# Side-chain swaps in a minibinder for RutB

The target is the peroxyureidoacrylate/ureidoacrylate amidohydrolase RutB: MKKTILIILTFLSSNIMQAQTKEKSALILIETQNEWMHPDGKLNKALLKDKEMMQTSITNIEKALDYARKNNIEVIHVGLRFEKGYPELANGKSGLRKAIPNAGTFPINEFGSQFYETVKPIEGEFVVTGRVGASGFTGSNLDAYLRNNKIENIYLVGYATHVCVESTLRDGHERSYNTYVISDATSAFNKMQQSYFLSEVVHHFGEHLTTEEFVNE

The starting design is a 64-residue minibinder: SVYNKYTRAEQEQALAALQQKLANLEAQRERMMKRGDDPDDFRAVQWDIMEVGLEIIEVENAMA

Co-folded model of the target and the binder:
Amino acid sequence: MKKTILIILTFLSSNIMQAQTKEKSALILIETQNEWMHPDGKLNKALLKDKEMMQTSITNIEKALDYARKNNIEVIHVGLRFEKGYPELANGKSGLRKAIPNAGTFPINEFGSQFYETVKPIEGEFVVTGRVGASGFTGSNLDAYLRNNKIENIYLVGYATHVCVESTLRDGHERSYNTYVISDATSAFNKMQQSYFLSEVVHHFGEHLTTEEFVNE
Amino acid sequence: SVYNKYTRAEQEQALAALQQKLANLEAQRERMMKRGDDPDDFRAVQWDIMEVGLEIIEVENAMA
Repeated sequence: MKKTILIILTFLSSNIMQAQTKEKSALILIETQNEWMHPDGKLNKALLKDKEMMQTSITNIEKALDYARKNNIEVIHVGLRFEKGYPELANGKSGLRKAIPNAGTFPINEFGSQFYETVKPIEGEFVVTGRVGASGFTGSNLDAYLRNNKIENIYLVGYATHVCVESTLRDGHERSYNTYVISDATSAFNKMQQSYFLSEVVHHFGEHLTTEEFVNE
Repeated sequence: SVYNKYTRAEQEQALAALQQKLANLEAQRERMMKRGDDPDDFRAVQWDIMEVGLEIIEVENAMA
């Protein structure tokens, strides 16, 4: 009787702890938009050299997203969406703030900025606004949302691994989040860039895991 | 875009030059990986690659 009650209480305590950990967790979809994910996307055509790695990442984002929706993990969509004429970047004299308006990527209400069909937001999921930098945090309401909802663990998926995923990982670490990259739910431009990020960069700022590890927690 | 003022031949030359610049940056990055260069220096080259890619898109838009 005492051992049976202890086993039951231990089992109940473990399940309560697991539920609280998931409530403190968010899946963050970085730029899961047509510019990267659709064959007609401008960035897909110009920069992605490994179509197989891209397709694998799409399948794995779909798996991770389905798991998050079923398991009380917050779903947060962190895209790029610029007004006509790119006024948000208007004084960009160098870097991405110059290059993005010139390339015409992620224009609001156009194909390139639309979320990819199989991973688009549904009712109740948060879509970040105000983002003006490579980090999902820069100029955006992401940090306020995470803090007000008591999120401590952030799981990053999306594109590009070595630019905006990395920038968000670094910034999230500096903001004291527990940051994770779902490695096979991201894509760089080629395997070499992807492998370098996973082996040489992530451990300075967080951890990485596979989609299978994420959905079997 | 400055490329809208180019002739088609000039646009084609610009595109080829940017594609060569991209290939050179990718080769530089491979050498840096082999040397074990500092991750921040490596990150700078990766951002150069992204920016060249965006300029390729700019030229392609002007050619469309």

The site on RutB is built from helices and loops. It has a largely nonpolar part, including W36, L43, L47, L96, A99, V163 and F189, and a polar cluster of H162, E166, S167 and R170. Another target helix presents M192, Q193 and Y196. The binder lays its second helix across the site, while its first helix meets the stretch from M192 to Y196.

All structures and binding outcomes described here are computed, and none has been measured. Each variant makes one swap in the parent sequence, meaning the best design so far, and is compared with it.

## The rim of the site and the Q193 region

What does E26->L, in binder helix 1, do to the design?

Predicted binding is reduced. The glutamate only grazes target K49, and the leucine variant cannot be placed on the target with confidence. Leucine trades a charge for a branched nonpolar group, but without a reliable structure the contacts cannot explain the loss. The parent sequence keeps E26.

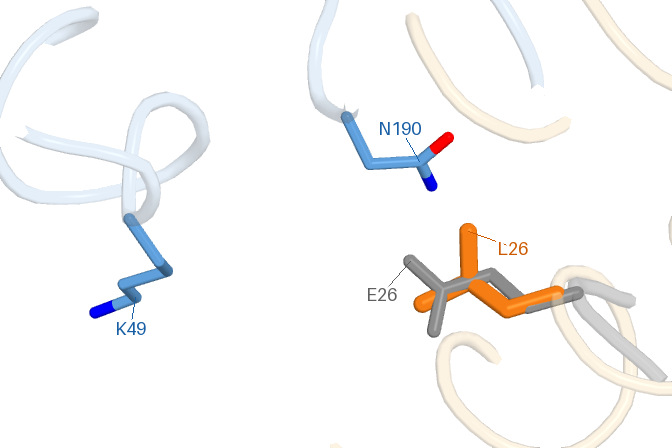
The E26->L swap, with the old side chain in gray, the new one in orange, and target K49 and N190 in blue. The close-ups each come from a single predicted structure, whose polar contacts are dashed; the discussion ignores those that don't recur across predictions.

How does Q46->L, in binder helix 2, compare with the parent sequence?

Predicted binding is essentially unchanged. Glutamine rests against target H162, and leucine holds that contact while also reaching target Q193. The two side chains are similar in size, which suggests that the polar amide is dispensable here. The swap is not carried forward.

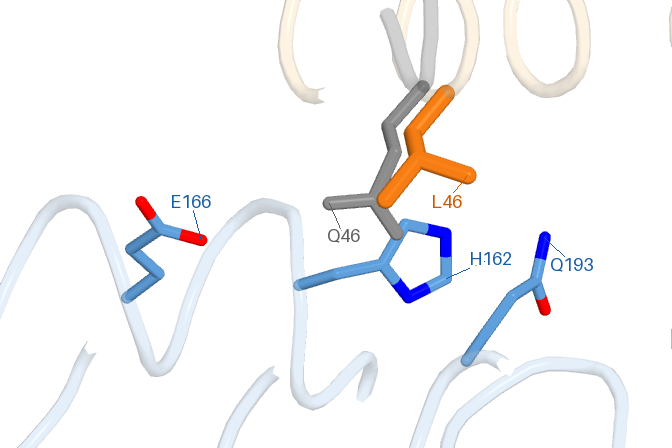
Binder Q46->L beside target H162, E166 and Q193.

What follows when R29->D reverses a charge in binder helix 1?

Predicted binding is greatly improved. The long arginine lies against target M192 and Q193, whereas the short aspartate only brushes Q193. Elsewhere, binder E26 gains a salt bridge with target K49, and binder K34 settles against M192. A bulky positive side chain may suit this spot poorly, and replacing it may let the helix sit more favorably. This variant becomes the parent sequence.

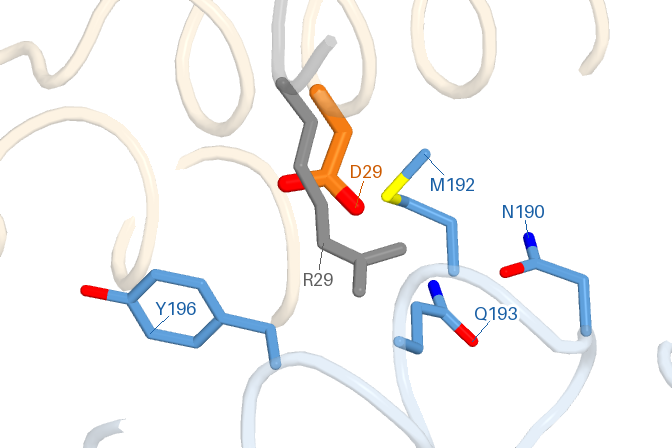
Binder R29->D with target N190, M192, Q193 and Y196.

## Along binder helix 2

Near the binder's C-terminus, what is the effect of N61->F?

The swap reduces predicted binding. Asparagine makes a hydrogen bond to the backbone of target A103. The phenylalanine ring cannot form that bond and makes only glancing contact with target K42, so the end of the helix probably loses an anchor and gets little in return. N61 stays.

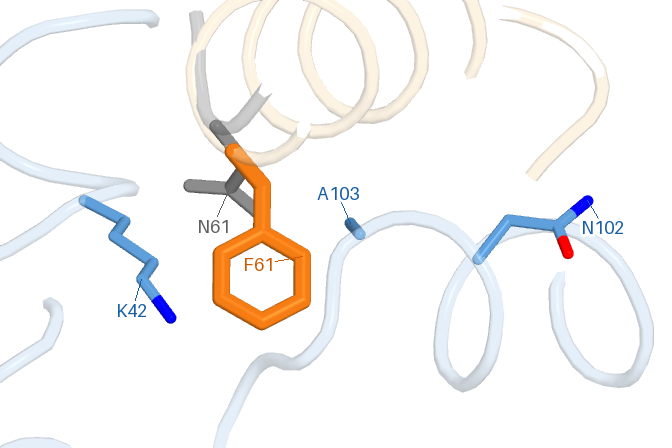
Binder N61->F near target K42, N102 and A103.

What happens when G53->A adds a methyl group midway along this helix?

Predicted binding is reduced. Glycine scarcely meets target A46 and L47. Alanine presses against L47, while binder I57 loses its contact with target L43 and binder R43 gains a hydrogen bond to target S167. Although alanine usually favors a helix, even a methyl group may keep the surfaces from fitting closely here. The glycine is retained.

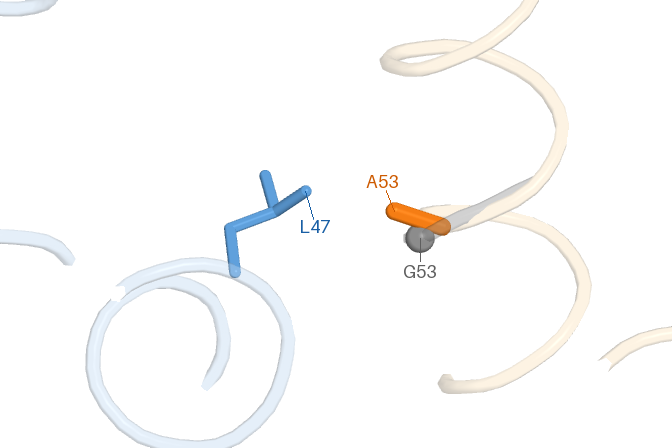
Binder G53->A next to target L47.

How does the binder fare with E51->I, which replaces an acid with a branched hydrocarbon?

Predicted binding stays about the same. Glutamate sits against target G95, and isoleucine extends that contact to L96 and A99. A nonpolar side chain is a reasonable match for these neighbors, yet the extra packing brings no clear benefit. The parent sequence keeps E51.

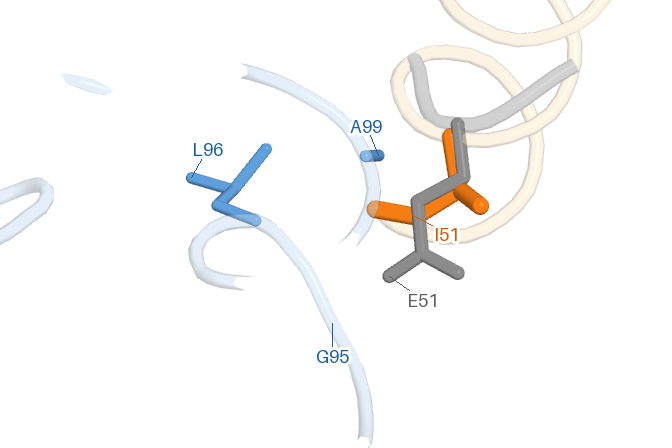
Binder E51->I facing target G95, L96 and A99.

What comes of I49->N, which gives the binder a polar side chain of similar size?

This variant has reduced predicted binding. Isoleucine packs against the ring of target F189, while asparagine only skims L47, F189 and Q193. Binder K34 also leaves target M192. There are gains elsewhere: a backbone hydrogen bond from binder D37 to target Y196, a salt bridge from binder D40 to target R170, and packing of binder R43 against target E166. These apparently do not make up for the lost nonpolar contact, and I49 stays.

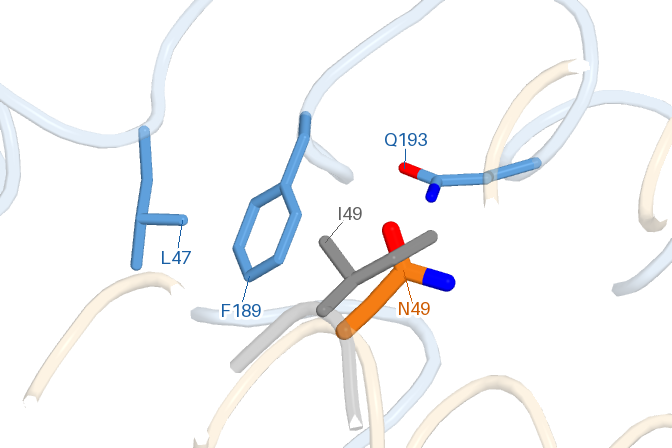
Binder I49->N among target L47, F189 and Q193.

Near the start of binder helix 2, what does F42->V do?

It improves predicted binding by a large margin. Both phenylalanine and the smaller valine contact target Y196. With valine, binder D37 gains a backbone hydrogen bond to Y196, binder D40 a salt bridge with target R170, and binder R43 a hydrogen bond to target S167.

One reading is that the ring crowds this end of the interface and valine fits more easily. The D37 and D40 bonds also appear with I49->N, so they are no guarantee of improvement. V42 joins D29 in the parent sequence.

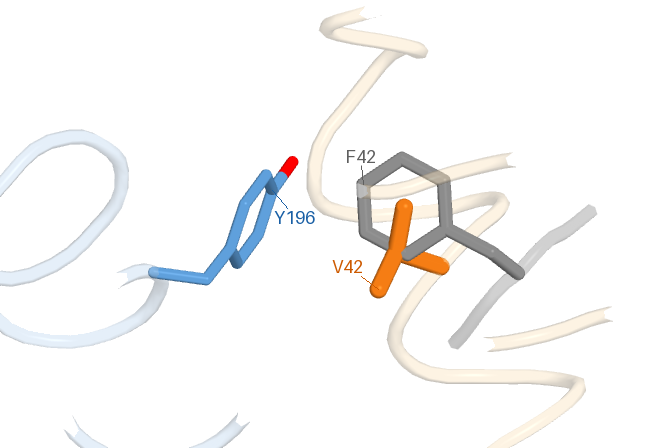
Binder F42->V against target Y196.

What is the result of placing an aromatic ring on the binder with E51->Y?

Predicted binding is effectively unchanged. Tyrosine keeps the glutamate's contact with target G95 and adds L96. Binder M50 shifts from target W36 and L47 to L96 and V163, and binder R43 loses its hydrogen bond to target S167. With an acid, a branched hydrocarbon and a ring all faring alike, position 51 appears permissive. E51 remains.

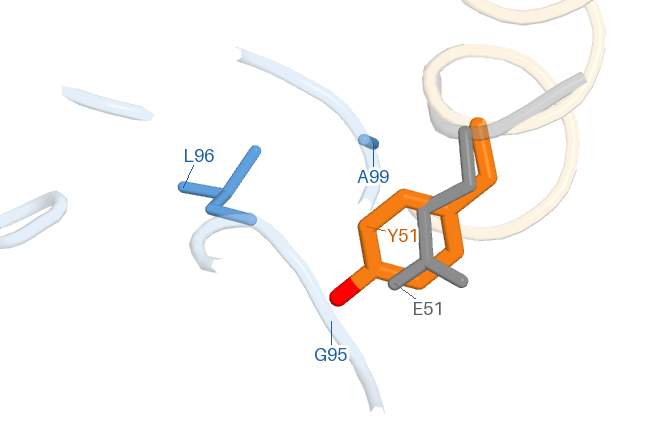
Binder E51->Y with target G95, L96 and A99.

## The polar residues around Q193 and E166

With V42 in place, how does D29->R in binder helix 1 turn out?

Predicted binding is sharply reduced. In the current parent sequence, the aspartate forms a hydrogen bond to target Q193. Arginine merely leans on Q193, and binder K34 loses its contact with target M192, although binder M50 picks up target V163. The modelled preference for aspartate over arginine therefore holds with either phenylalanine or valine at position 42. D29 is kept.

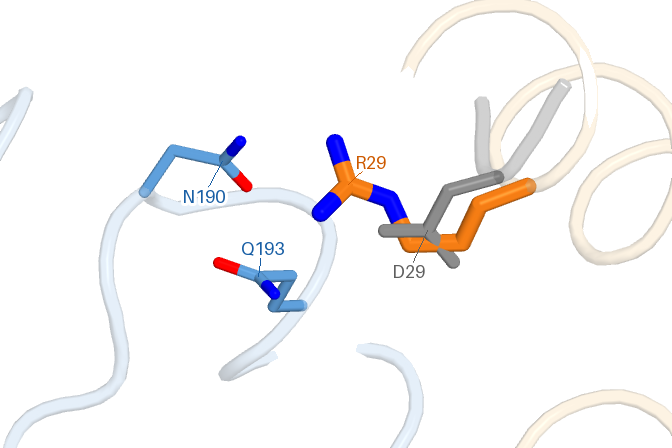
Binder D29->R near target N190 and Q193.

What does exchanging one positive residue for another, R43->K in binder helix 2, do?

It leaves predicted binding roughly unchanged. Arginine forms a salt bridge with target E166 and a hydrogen bond to S167, but also lies against the like-charged R170. Lysine keeps the salt bridge and bonds to the backbone of target H162 instead.

Binder M50 gains target V163, while binder E30, D37 and D40 lose their respective links to target M192, Y196 and R170. Relief of charge repulsion may offset these losses, or the shared bridge to E166 may be what matters most. R43 stays.

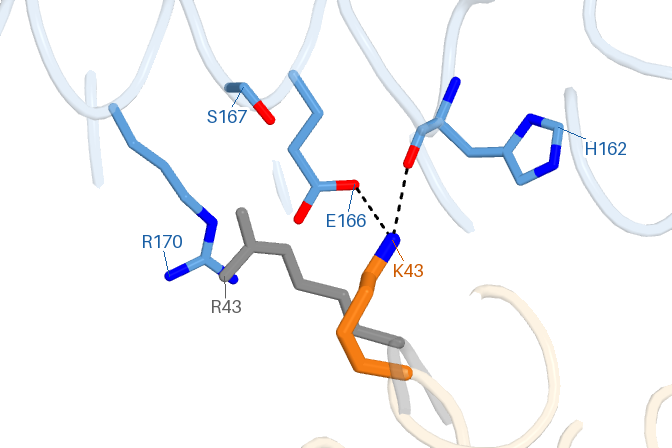
Binder R43->K among target H162, E166, S167 and R170.

One helical turn farther along the binder, what is the effect of Q46->R?

Predicted binding is reduced. Arginine keeps the glutamine's contact with target H162, adds Q193 and Y196, and forms a hydrogen bond to the Q193 backbone. These added contacts do not explain the drop. Since glutamine and leucine are both tolerated, the cost may come from confining a longer, charged side chain in the interface. The swap is set aside.

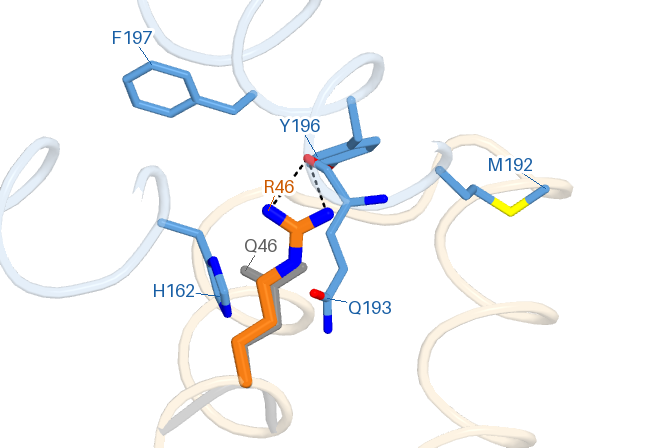
Binder Q46->R with target H162, M192, Q193, Y196 and F197.

## The edges and the nonpolar patch

Back in binder helix 1, how does E26->M compare?

Predicted binding is about unchanged. The glutamate's salt bridge with target K49 gives way to methionine packing against target F189, and binder M50 trades target L47 for V163. One kind of contact may substitute for the other. Loss of charge alone is thus an unlikely explanation for E26->L, although that swap belongs to a different parent sequence. E26 is retained.

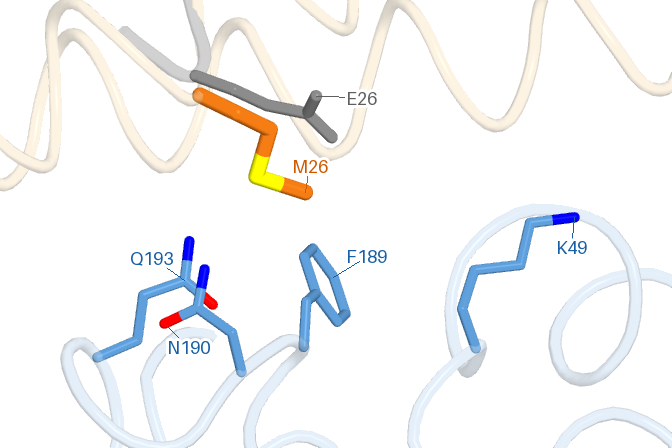
Binder E26->M near target K49, F189, N190 and Q193.

In the loop between the binder's helices, what does D37->Y do?

There is no real change in predicted binding. Aspartate and tyrosine both make the backbone hydrogen bond to target Y196. A main-chain bond need not depend on the side chain, which probably explains why such different residues fare alike. The parent sequence keeps D37.

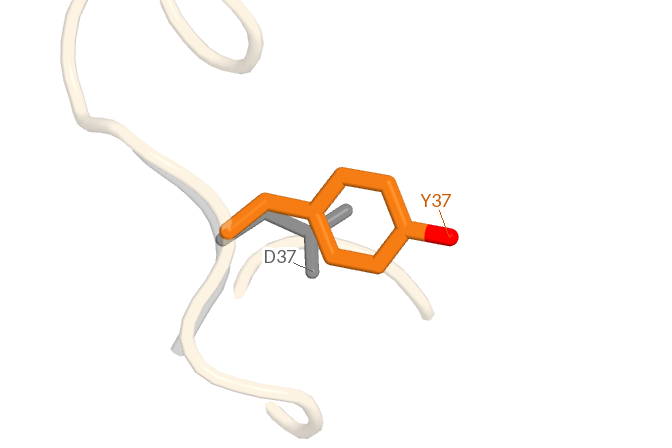
Binder D37->Y, with no target residue close enough to be drawn.

What happens when L54->M puts a longer, more flexible side chain on binder helix 2?

Predicted binding remains much the same. Leucine covers target A99 and A103, and methionine reaches L43 and I100 as well. Meanwhile, binder M50 moves off target W36 and L47 and onto L96 and V163. The nonpolar packing seems to be rearranged without a net gain, and L54 stays.

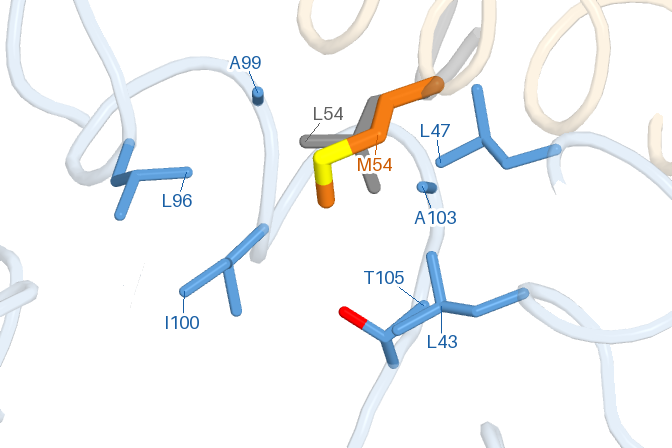
Binder L54->M with target residues including L43, A99, I100 and A103.

## The whole interface

The best design carries R29->D and F42->V. Its predicted binding is greatly improved over the start, and its interface is modelled with confidence.

Its sequence is: SVYNKYTRAEQEQALAALQQKLANLEAQDERMMKRGDDPDDVRAVQWDIMEVGLEIIEVENAMA

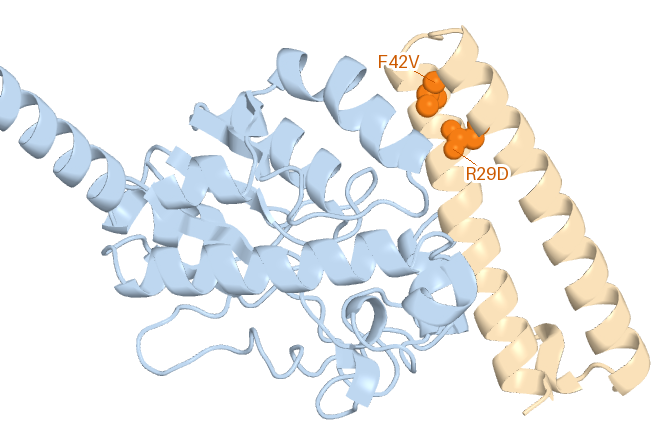
The final complex, with the target in pale blue, the binder in pale orange, and the side chains changed by R29->D and F42->V as orange spheres.

Against the target helix bearing M192, Q193 and Y196, the predictions favor compact binder side chains: aspartate at 29, able to hydrogen bond to Q193, and valine at 42, against Y196. They also favor nonpolar I49 on target F189, glycine at 53 beside target L47, and N61 for its bond to the backbone of target A103.

Binder W47, M50 and I57 supply much of the remaining nonpolar contact, though no variant tests them directly. Position 43 pairs with target E166 as either arginine or lysine, position 46 accepts the neutral glutamine or leucine, and position 54 takes leucine or methionine. Positions 37 and 51 tolerate quite different side chains, and position 26 accepts glutamate or methionine.

The predictions argue against arginine at 29 or 46, phenylalanine at 42 or 61, asparagine at 49, alanine at 53 and, with no reliable structure to show why, leucine at 26. Overall, they favor side chains whose size and polarity match the local surface over those that simply touch more of the target.